# Tuning a nanobody against a DUF1871 protein

The target is a DUF1871 domain-containing protein from Sphingomonadaceae, or possibly one domain of it.

Target sequence: MSEDTSLQMVRIVLHWAWDPIGVRGVEEAADEYDMYAPQVLKMLKANTPAEQIAGYLTSVVRDRMELPVQPDRDNDVSRMLQQLIVTSQ

Starting nanobody: DVQLVESGGGLVQAGGSLRLSCAASGFTFSSHVMYWGRQAPGKGREWVSGITPNGNTTYYADSVKGRFTISRDNAKNTLYLQMNNLKPEDTALYYCARLISGDRPGMYWGQGTQVTVSS

Here is the predicted structure of the unmutated complex.
């Protein structure tokens, strides 16, 4: 799987599954989380444990978006990311 | 310099209406999704509503759906929130916001405008 394809798969998961702001399915907002995708892909390629990927997602919500955290969502999304990228590689 | 300045808050009785404005500067307003959020006393900040760059699609938290309407005037670089049928639980500091990219990507929040709904 090319790195560009993997990055696009991460973007899709962040938009459809993670979506802490609630823009799911809005085409004009599909890029709202794109700035976080390269770090997520880097962690996936490094075989980072799901708990650490979830910790990164939670830190973005808490520290960068300044919204209340939702750890269960972030845990579910991190496990989904690992299955999607690892399965496709 | 990104600036978001909210106005239009105040004291209103339950069942009443209020219209908030957010004056935007320092960026190409028409190119960005814009958001409203709020923070009630003693609680965390919550997302309230969002609107696409051209204004064609709007979305709302369940707690405000059907009562609040987000809109924008791209010619005036202004975001609006029309709040109808206000309830005491709507009492909060209301913020407009956008996501920013770059070295520290994240949410940029304005200073907020206070809305107080009395019973």
């Amino acid at each position: 799987m090319s790195e560009d394809t993997s990055l696009q798969m991460v973007r899709i998961v962040l938009h459809w599954a993670w979506d802490p702001i609630g823009v799911r399915g809005v085409e004009e907002a599909a890029d709202e989380y794109d700035m976080y995708a390269p770090q997520v892909l880097k962690m996936l390629k490094a075989n980072t444990p799901a708990e650490q990927i979830a910790g990164y997602l939670t830190s973005v919500v808490r520290d960068r978006m300044e919204l209340p955290v939702q750890p269960d969502r972030d845990n579910d999304v991190s496990r989904m990311l690992q299955q999607l990228i690892v399965t496709s590689q | 310099d990104v600036q978001l300045v909210e106005s239009g808050g105040g004291l209103v009785q339950a069942g009443g209406s209020l219209r908030l404005s957010c004056a935007a500067s320092g960026f190409t307003f028409s190119s960005h999704v814009m958001y409203w959020g709020r923070q009630a006393p003693g609680k965390g900040r919550e997302w309230v509503s969002g609107i696409t760059p051209n204004g064609n699609t709007t979305y709302y938290a369940d707690s405000v759906k059907g009562r609040f309407t987000i809109s924008r005037d791209n010619a005036k670089n202004t975001l609006y929130l029309q709040m109808n049928n206000l309830k005491p639980e709507d009492t909060a500091l209301y913020y407009c916001a956008r996501l920013i990219s770059g070295d520290r990507p994240g949410m940029y929040w304005g200073q907020g405008t206070q809305v107080t709904v009395s019973s």

The site on the target combines helical residues (Glu32, Met35, Tyr36, Arg64, Met65) with loop residues (Ile21 to Val23, Val26, Glu28, Ala29, Glu66 to Pro68). Numbering runs sequentially along each chain, not by an antibody scheme. Every structure and binding effect described here is computed rather than measured.

Each variant is built on the current lead, the best design so far.

## Arginine 104 to glutamine

The arginine 104 to glutamine variant is predicted to bind less tightly than the starting lead. In the binder's CDR3, Arg104 only grazes target Asp63 and Arg64, yet the variant cannot be placed reliably. Such faint contacts do not explain the loss.

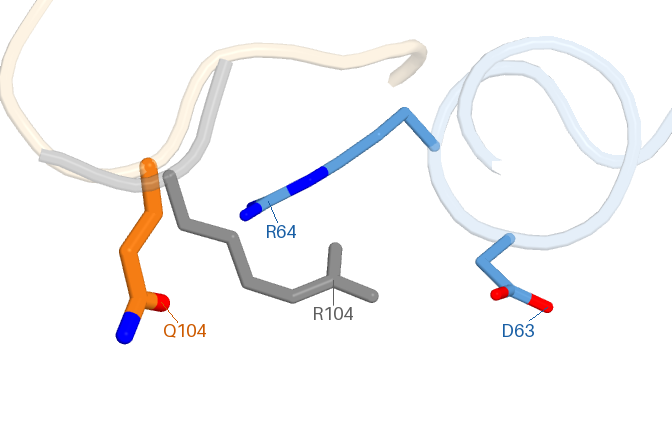
Arginine 104 to glutamine beside target Asp63 and Arg64, with the old side chain gray, the new one orange and target residues blue. Here and below, any dashes link polar atoms that lie close in one sampled model; some don't hold up in repeat predictions, and the text doesn't count them.

## Glycine 106 to arginine

Against the current lead, glycine 106 to arginine gives far weaker predicted binding. This CDR3 glycine brushes target Tyr36 and Arg64, and the variant has no dependable binding geometry. A long, positive side chain may crowd the loop and repel Arg64.

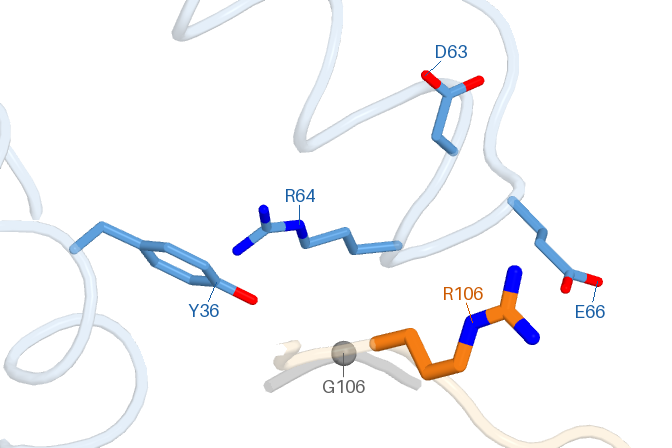
Glycine 106 to arginine, with target Tyr36, Asp63, Arg64 and Glu66.

## Leucine 99 to phenylalanine

Modelled binding deteriorates after changing leucine 99 to phenylalanine. Leu99, in CDR3, rests against target Ile21 and Glu32, while the variant's placement is uncertain. Both side chains are hydrophobic, so the ring's size or shape is the likelier problem.

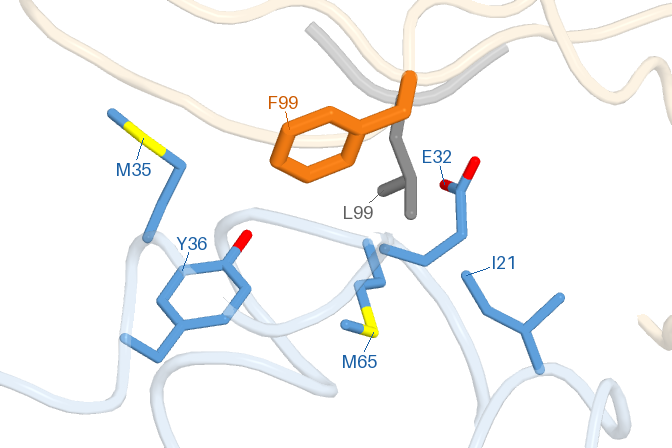
Leucine 99 to phenylalanine among target Ile21, Glu32, Met35, Tyr36 and Met65.

## Valine 33 to phenylalanine

Valine 33 to phenylalanine is predicted to be affinity-reducing. The small CDR1 valine sits against target Ala29 and Glu32. With phenylalanine no convincing complex emerges, suggesting too little room for a ring.

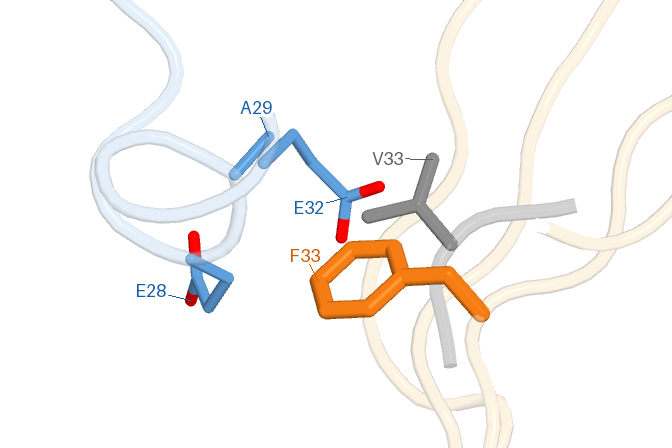
Valine 33 to phenylalanine beside target Glu28, Ala29 and Glu32.

## Threonine 52 to arginine

The threonine 52 to arginine variant is expected to bind less tightly than the current lead. Thr52, in CDR2, lies against target Glu28. Arginine could in principle form a salt bridge there, but the variant finds no reliable fit. Size may matter more here than complementary charge.

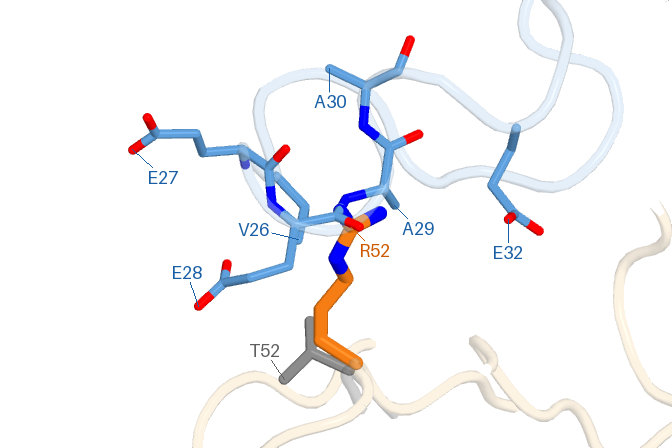
Threonine 52 to arginine, overlaid on the earlier design's pose, near target Val26 to Ala30 and Glu32.

## Threonine 52 to valine

Compared with the current lead, threonine 52 to valine gives stronger computed binding. Valine keeps the contact with target Glu28 and nearly the same shape, replacing a hydroxyl with a methyl group. That may suit the nonpolar stem of the glutamate better. This variant becomes the lead.

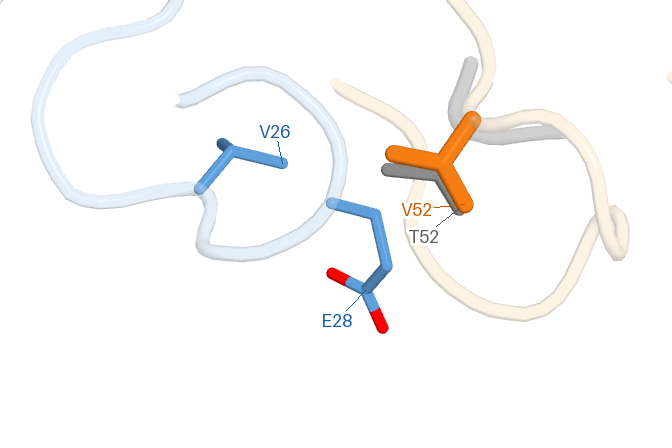
Threonine 52 to valine, with target Val26 and Glu28.

## Leucine 99 to asparagine

Predicted binding declines on changing leucine 99 to asparagine. Asn99 hydrogen-bonds to target Glu32 but lacks leucine's contact with Ile21. Binder Val33 also loses Glu32, and binder Pro105 loses its packing and backbone hydrogen bond with target Tyr36. The new bond apparently cannot repay that disruption.

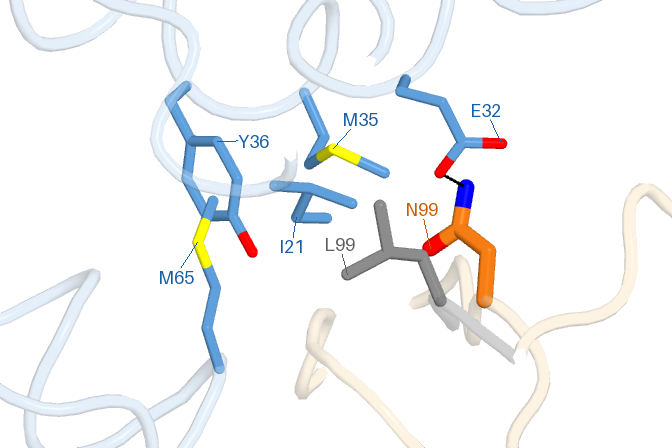
Leucine 99 to asparagine among target Ile21, Glu32, Met35, Tyr36 and Met65.

## Glycine 106 to arginine, with Val52

On the new lead, glycine 106 to arginine is predicted to be strongly affinity-reducing. Light contact with target Tyr36 and Arg64 again gives way to an uncertain complex, so the binder's Val52 does not rescue this change.

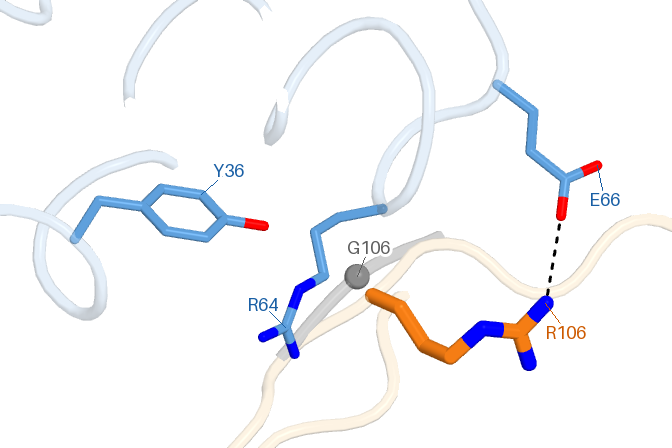
Glycine 106 to arginine beside target Tyr36, Arg64 and Glu66.

## Arginine 104 to proline

The arginine 104 to proline variant is modelled as binding less tightly than the current lead. Binder Arg104 now sits near target Arg64, so removing its charge might seem helpful, but the variant has no trustworthy placement. Proline may restrict the loop, though that would not explain the glutamine result.

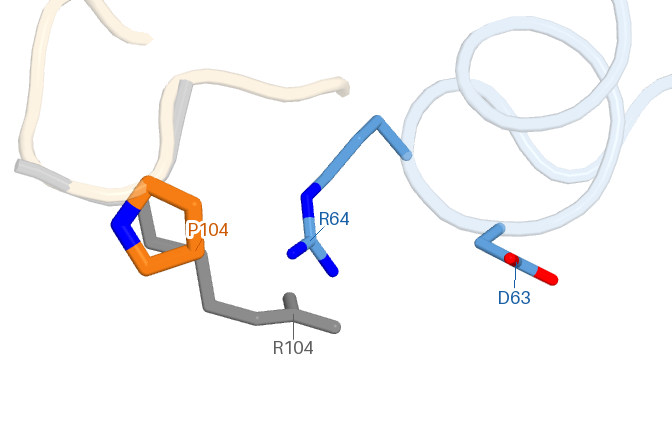
Arginine 104 to proline, with target Asp63 and Arg64.

## Arginine 104 to glutamate

Relative to the current lead, arginine 104 to glutamate yields weaker predicted binding. Reversing the charge could turn repulsion into attraction, but Glu104 only skims target Arg64. Meanwhile binder Pro105 loses its backbone hydrogen bond to target Tyr36, hinting that position 104 influences how the loop sits.

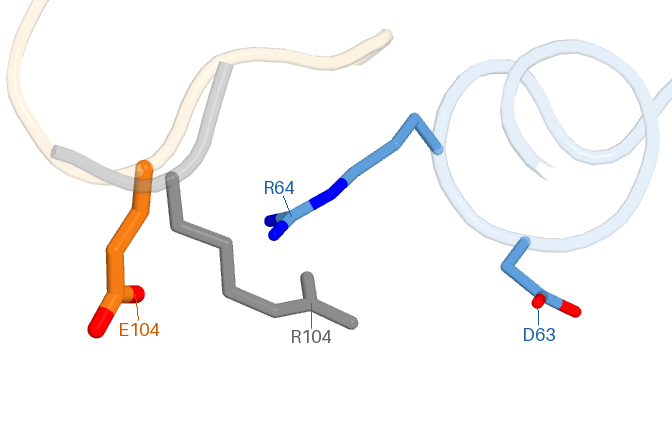
Arginine 104 to glutamate beside target Asp63 and Arg64.

## Valine 52 to tyrosine

Computed binding deteriorates sharply after changing valine 52 to tyrosine. Valine fits against target Glu28, whereas tyrosine leaves the complex poorly defined. Together with the arginine result, this suggests that the position needs a compact side chain.

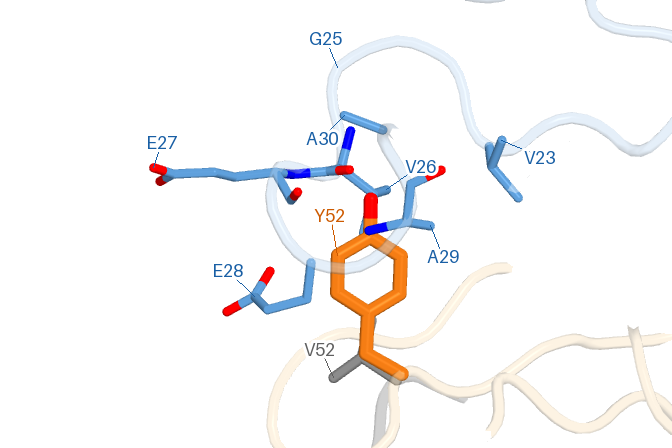
Valine 52 to tyrosine, overlaid on the earlier design's pose, with target Val23 and Gly25 to Ala30.

## Proline 105 to valine

Proline 105 to valine is predicted to reduce affinity greatly. This CDR3 proline nestles against target Met35 and Tyr36 and makes a backbone hydrogen bond to Tyr36. The variant settles into no reliable arrangement, perhaps because the ring supplies both a packing surface and a constrained backbone.

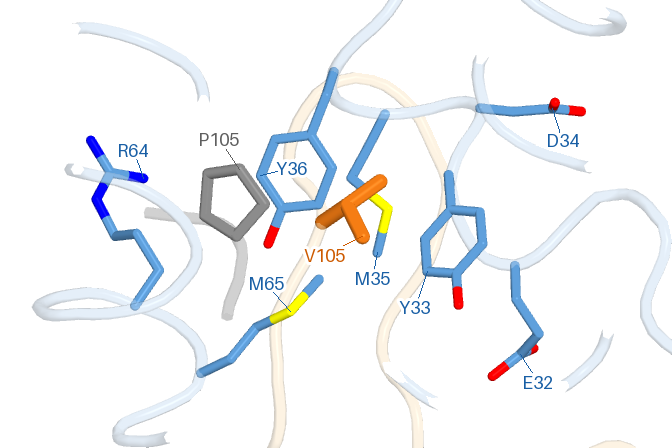
Proline 105 to valine, overlaid on the earlier design's pose, near target Glu32 to Tyr36, Arg64 and Met65.

## Valine 33 to asparagine

The valine 33 to asparagine variant is predicted to bind more tightly than the current lead. Asn33 preserves the packing against target Ala29 and Glu32 and adds hydrogen bonds to Glu32 and the backbone of Glu28. Its small amide seems to satisfy polar partners without crowding them. The change joins Val52 in the lead.

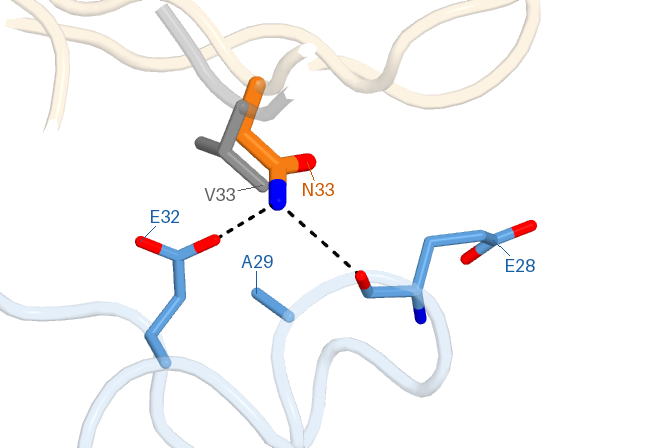
Valine 33 to asparagine, with target Glu28, Ala29 and Glu32.

## Proline 105 to methionine

Against the current lead, proline 105 to methionine gives weaker modelled binding. Met105 still touches target Met35 and makes backbone hydrogen bonds to Tyr36 and Arg64, but the packing against Tyr36 is gone. Like valine, it suggests that hydrophobicity alone cannot replace proline's shape.

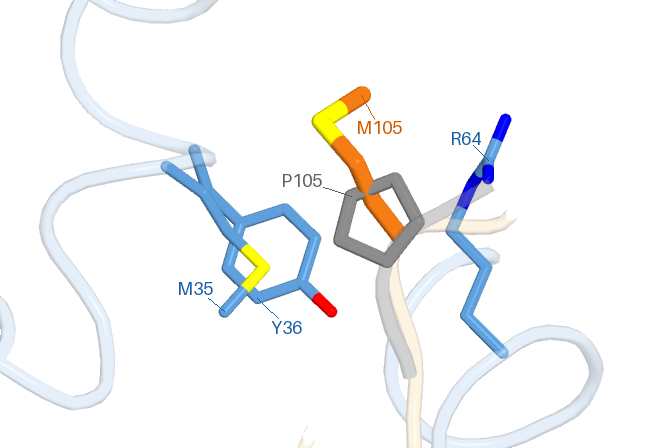
Proline 105 to methionine beside target Met35, Tyr36 and Arg64.

## Tyrosine 59 to methionine

Predicted binding improves after changing tyrosine 59 to methionine. Both side chains at this CDR2 position lie against target Val23 and Val26, so the contacts alone do not explain the gain. Flexible methionine may adapt better to this hydrophobic patch. The lead now carries Met59 as well.

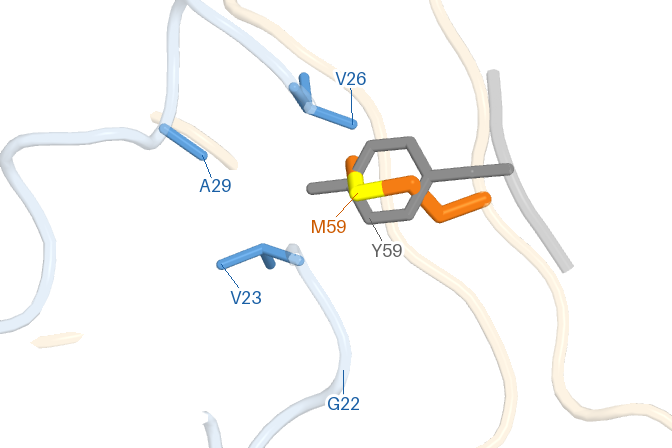
Tyrosine 59 to methionine, with target Gly22, Val23, Val26 and Ala29.

## Glycine 106 to tyrosine

Glycine 106 to tyrosine is computed to be strongly affinity-reducing. Where glycine only brushes the target, Tyr106 presses against target Arg64, as binder Arg104 now does too. However, binder Asn33 loses its hydrogen bond to the target's Glu28 backbone, and binder Leu99 loses target Ile21. As with arginine, bulk here appears to unsettle the wider interface.

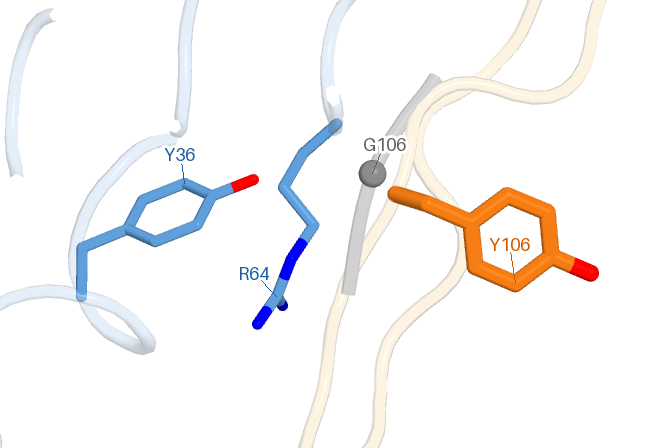
Glycine 106 to tyrosine beside target Tyr36 and Arg64.

## Arginine 104 to glycine

The arginine 104 to glycine variant is expected to bind less tightly than the current lead. Arginine's marginal contact with target Arg64 gives way to no consistent contact, and binder Asn33 loses its packing against target Ala29. This again suggests an indirect role for Arg104.

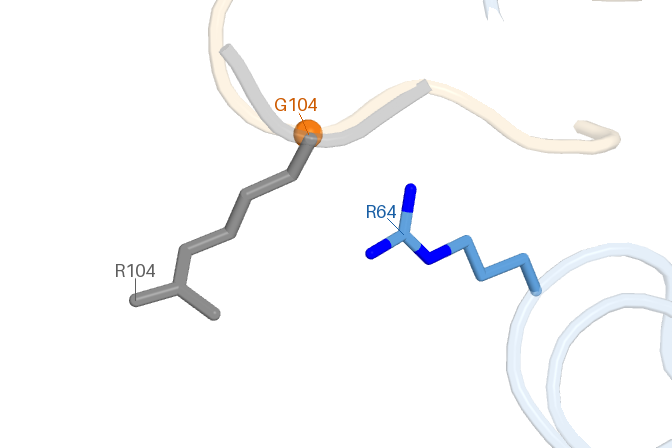
Arginine 104 to glycine, with target Arg64.

## Threonine 57 to tryptophan

Compared with the current lead, threonine 57 to tryptophan gives far weaker predicted binding. Either residue at this CDR2 position contacts target Val26, but with tryptophan, binder Asn33 loses its hydrogen bond to the target's Glu28 backbone. The large ring may shift the binder without gaining a new partner.

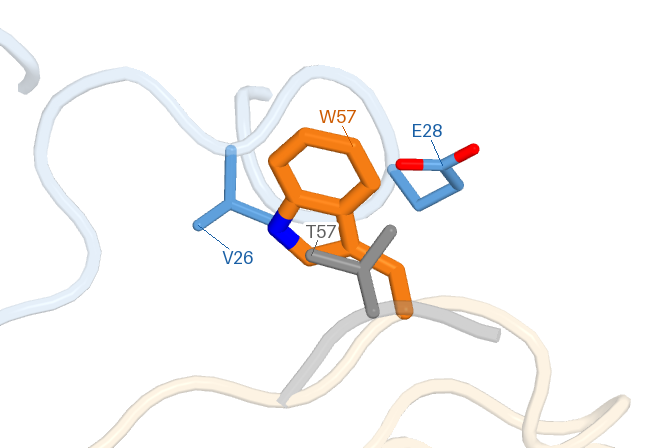
Threonine 57 to tryptophan beside target Val26 and Glu28.

## Methionine 107 to glutamate

Modelled binding falls steeply after changing methionine 107 to glutamate. Met107, in CDR3, lies against target Ile21 and Met65, and its backbone hydrogen-bonds to that of Arg64. The variant cannot be positioned with confidence, probably because burying a charge among hydrophobic residues is costly.

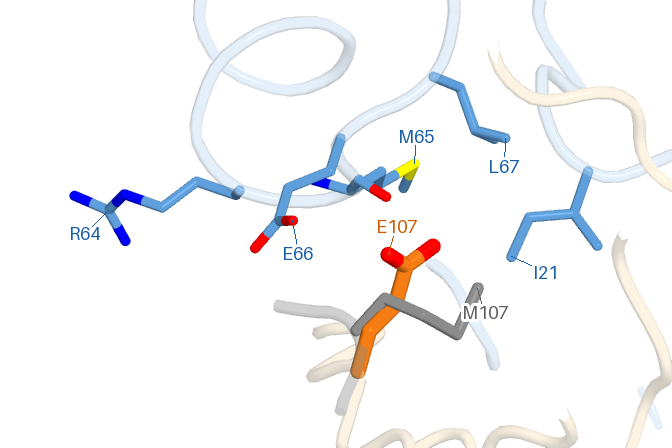
Methionine 107 to glutamate, overlaid on the earlier design's pose, with target Ile21 and Arg64 to Leu67.

## The final design

The best design combines threonine 52 to valine, valine 33 to asparagine and tyrosine 59 to methionine. It is predicted to bind far better than the start, with a confidently modelled interface.

Final sequence: DVQLVESGGGLVQAGGSLRLSCAASGFTFSSHNMYWGRQAPGKGREWVSGIVPNGNTTMYADSVKGRFTISRDNAKNTLYLQMNNLKPEDTALYYCARLISGDRPGMYWGQGTQVTVSS

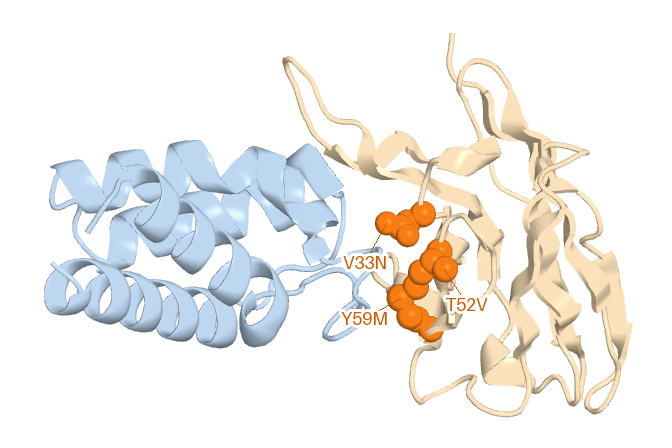
The final complex, with the target pale blue, the binder pale orange and the changed side chains as orange spheres.

## What this target wants

The predictions favor hydrophobic cover for target Ile21, Met35, Tyr36 and Met65, supplied by the binder's Leu99, Pro105 and Met107. Near target Glu28 and Glu32, they favor a small hydrogen-bonding asparagine at binder position 33 and a compact, nonpolar valine at 52. Methionine at 59 suits target Val23 and Val26, with threonine at 57 alongside.

Other modelled contacts come from binder residues that are never varied. Tyr35 hydrogen-bonds to target Glu32 and, like Trp47, rests against target Ile21. Arg45 forms a salt bridge with target Glu66, while Trp109 covers target Glu66 and Leu67 and hydrogen-bonds to the Met65 backbone.

The predictions also favor keeping the binder's Gly106 and Arg104, despite their sparse contacts. They disfavor large side chains at 33, 52, 57 and 106, an aromatic ring or amide at 99, replacing the proline at 105, and a negative charge at 107.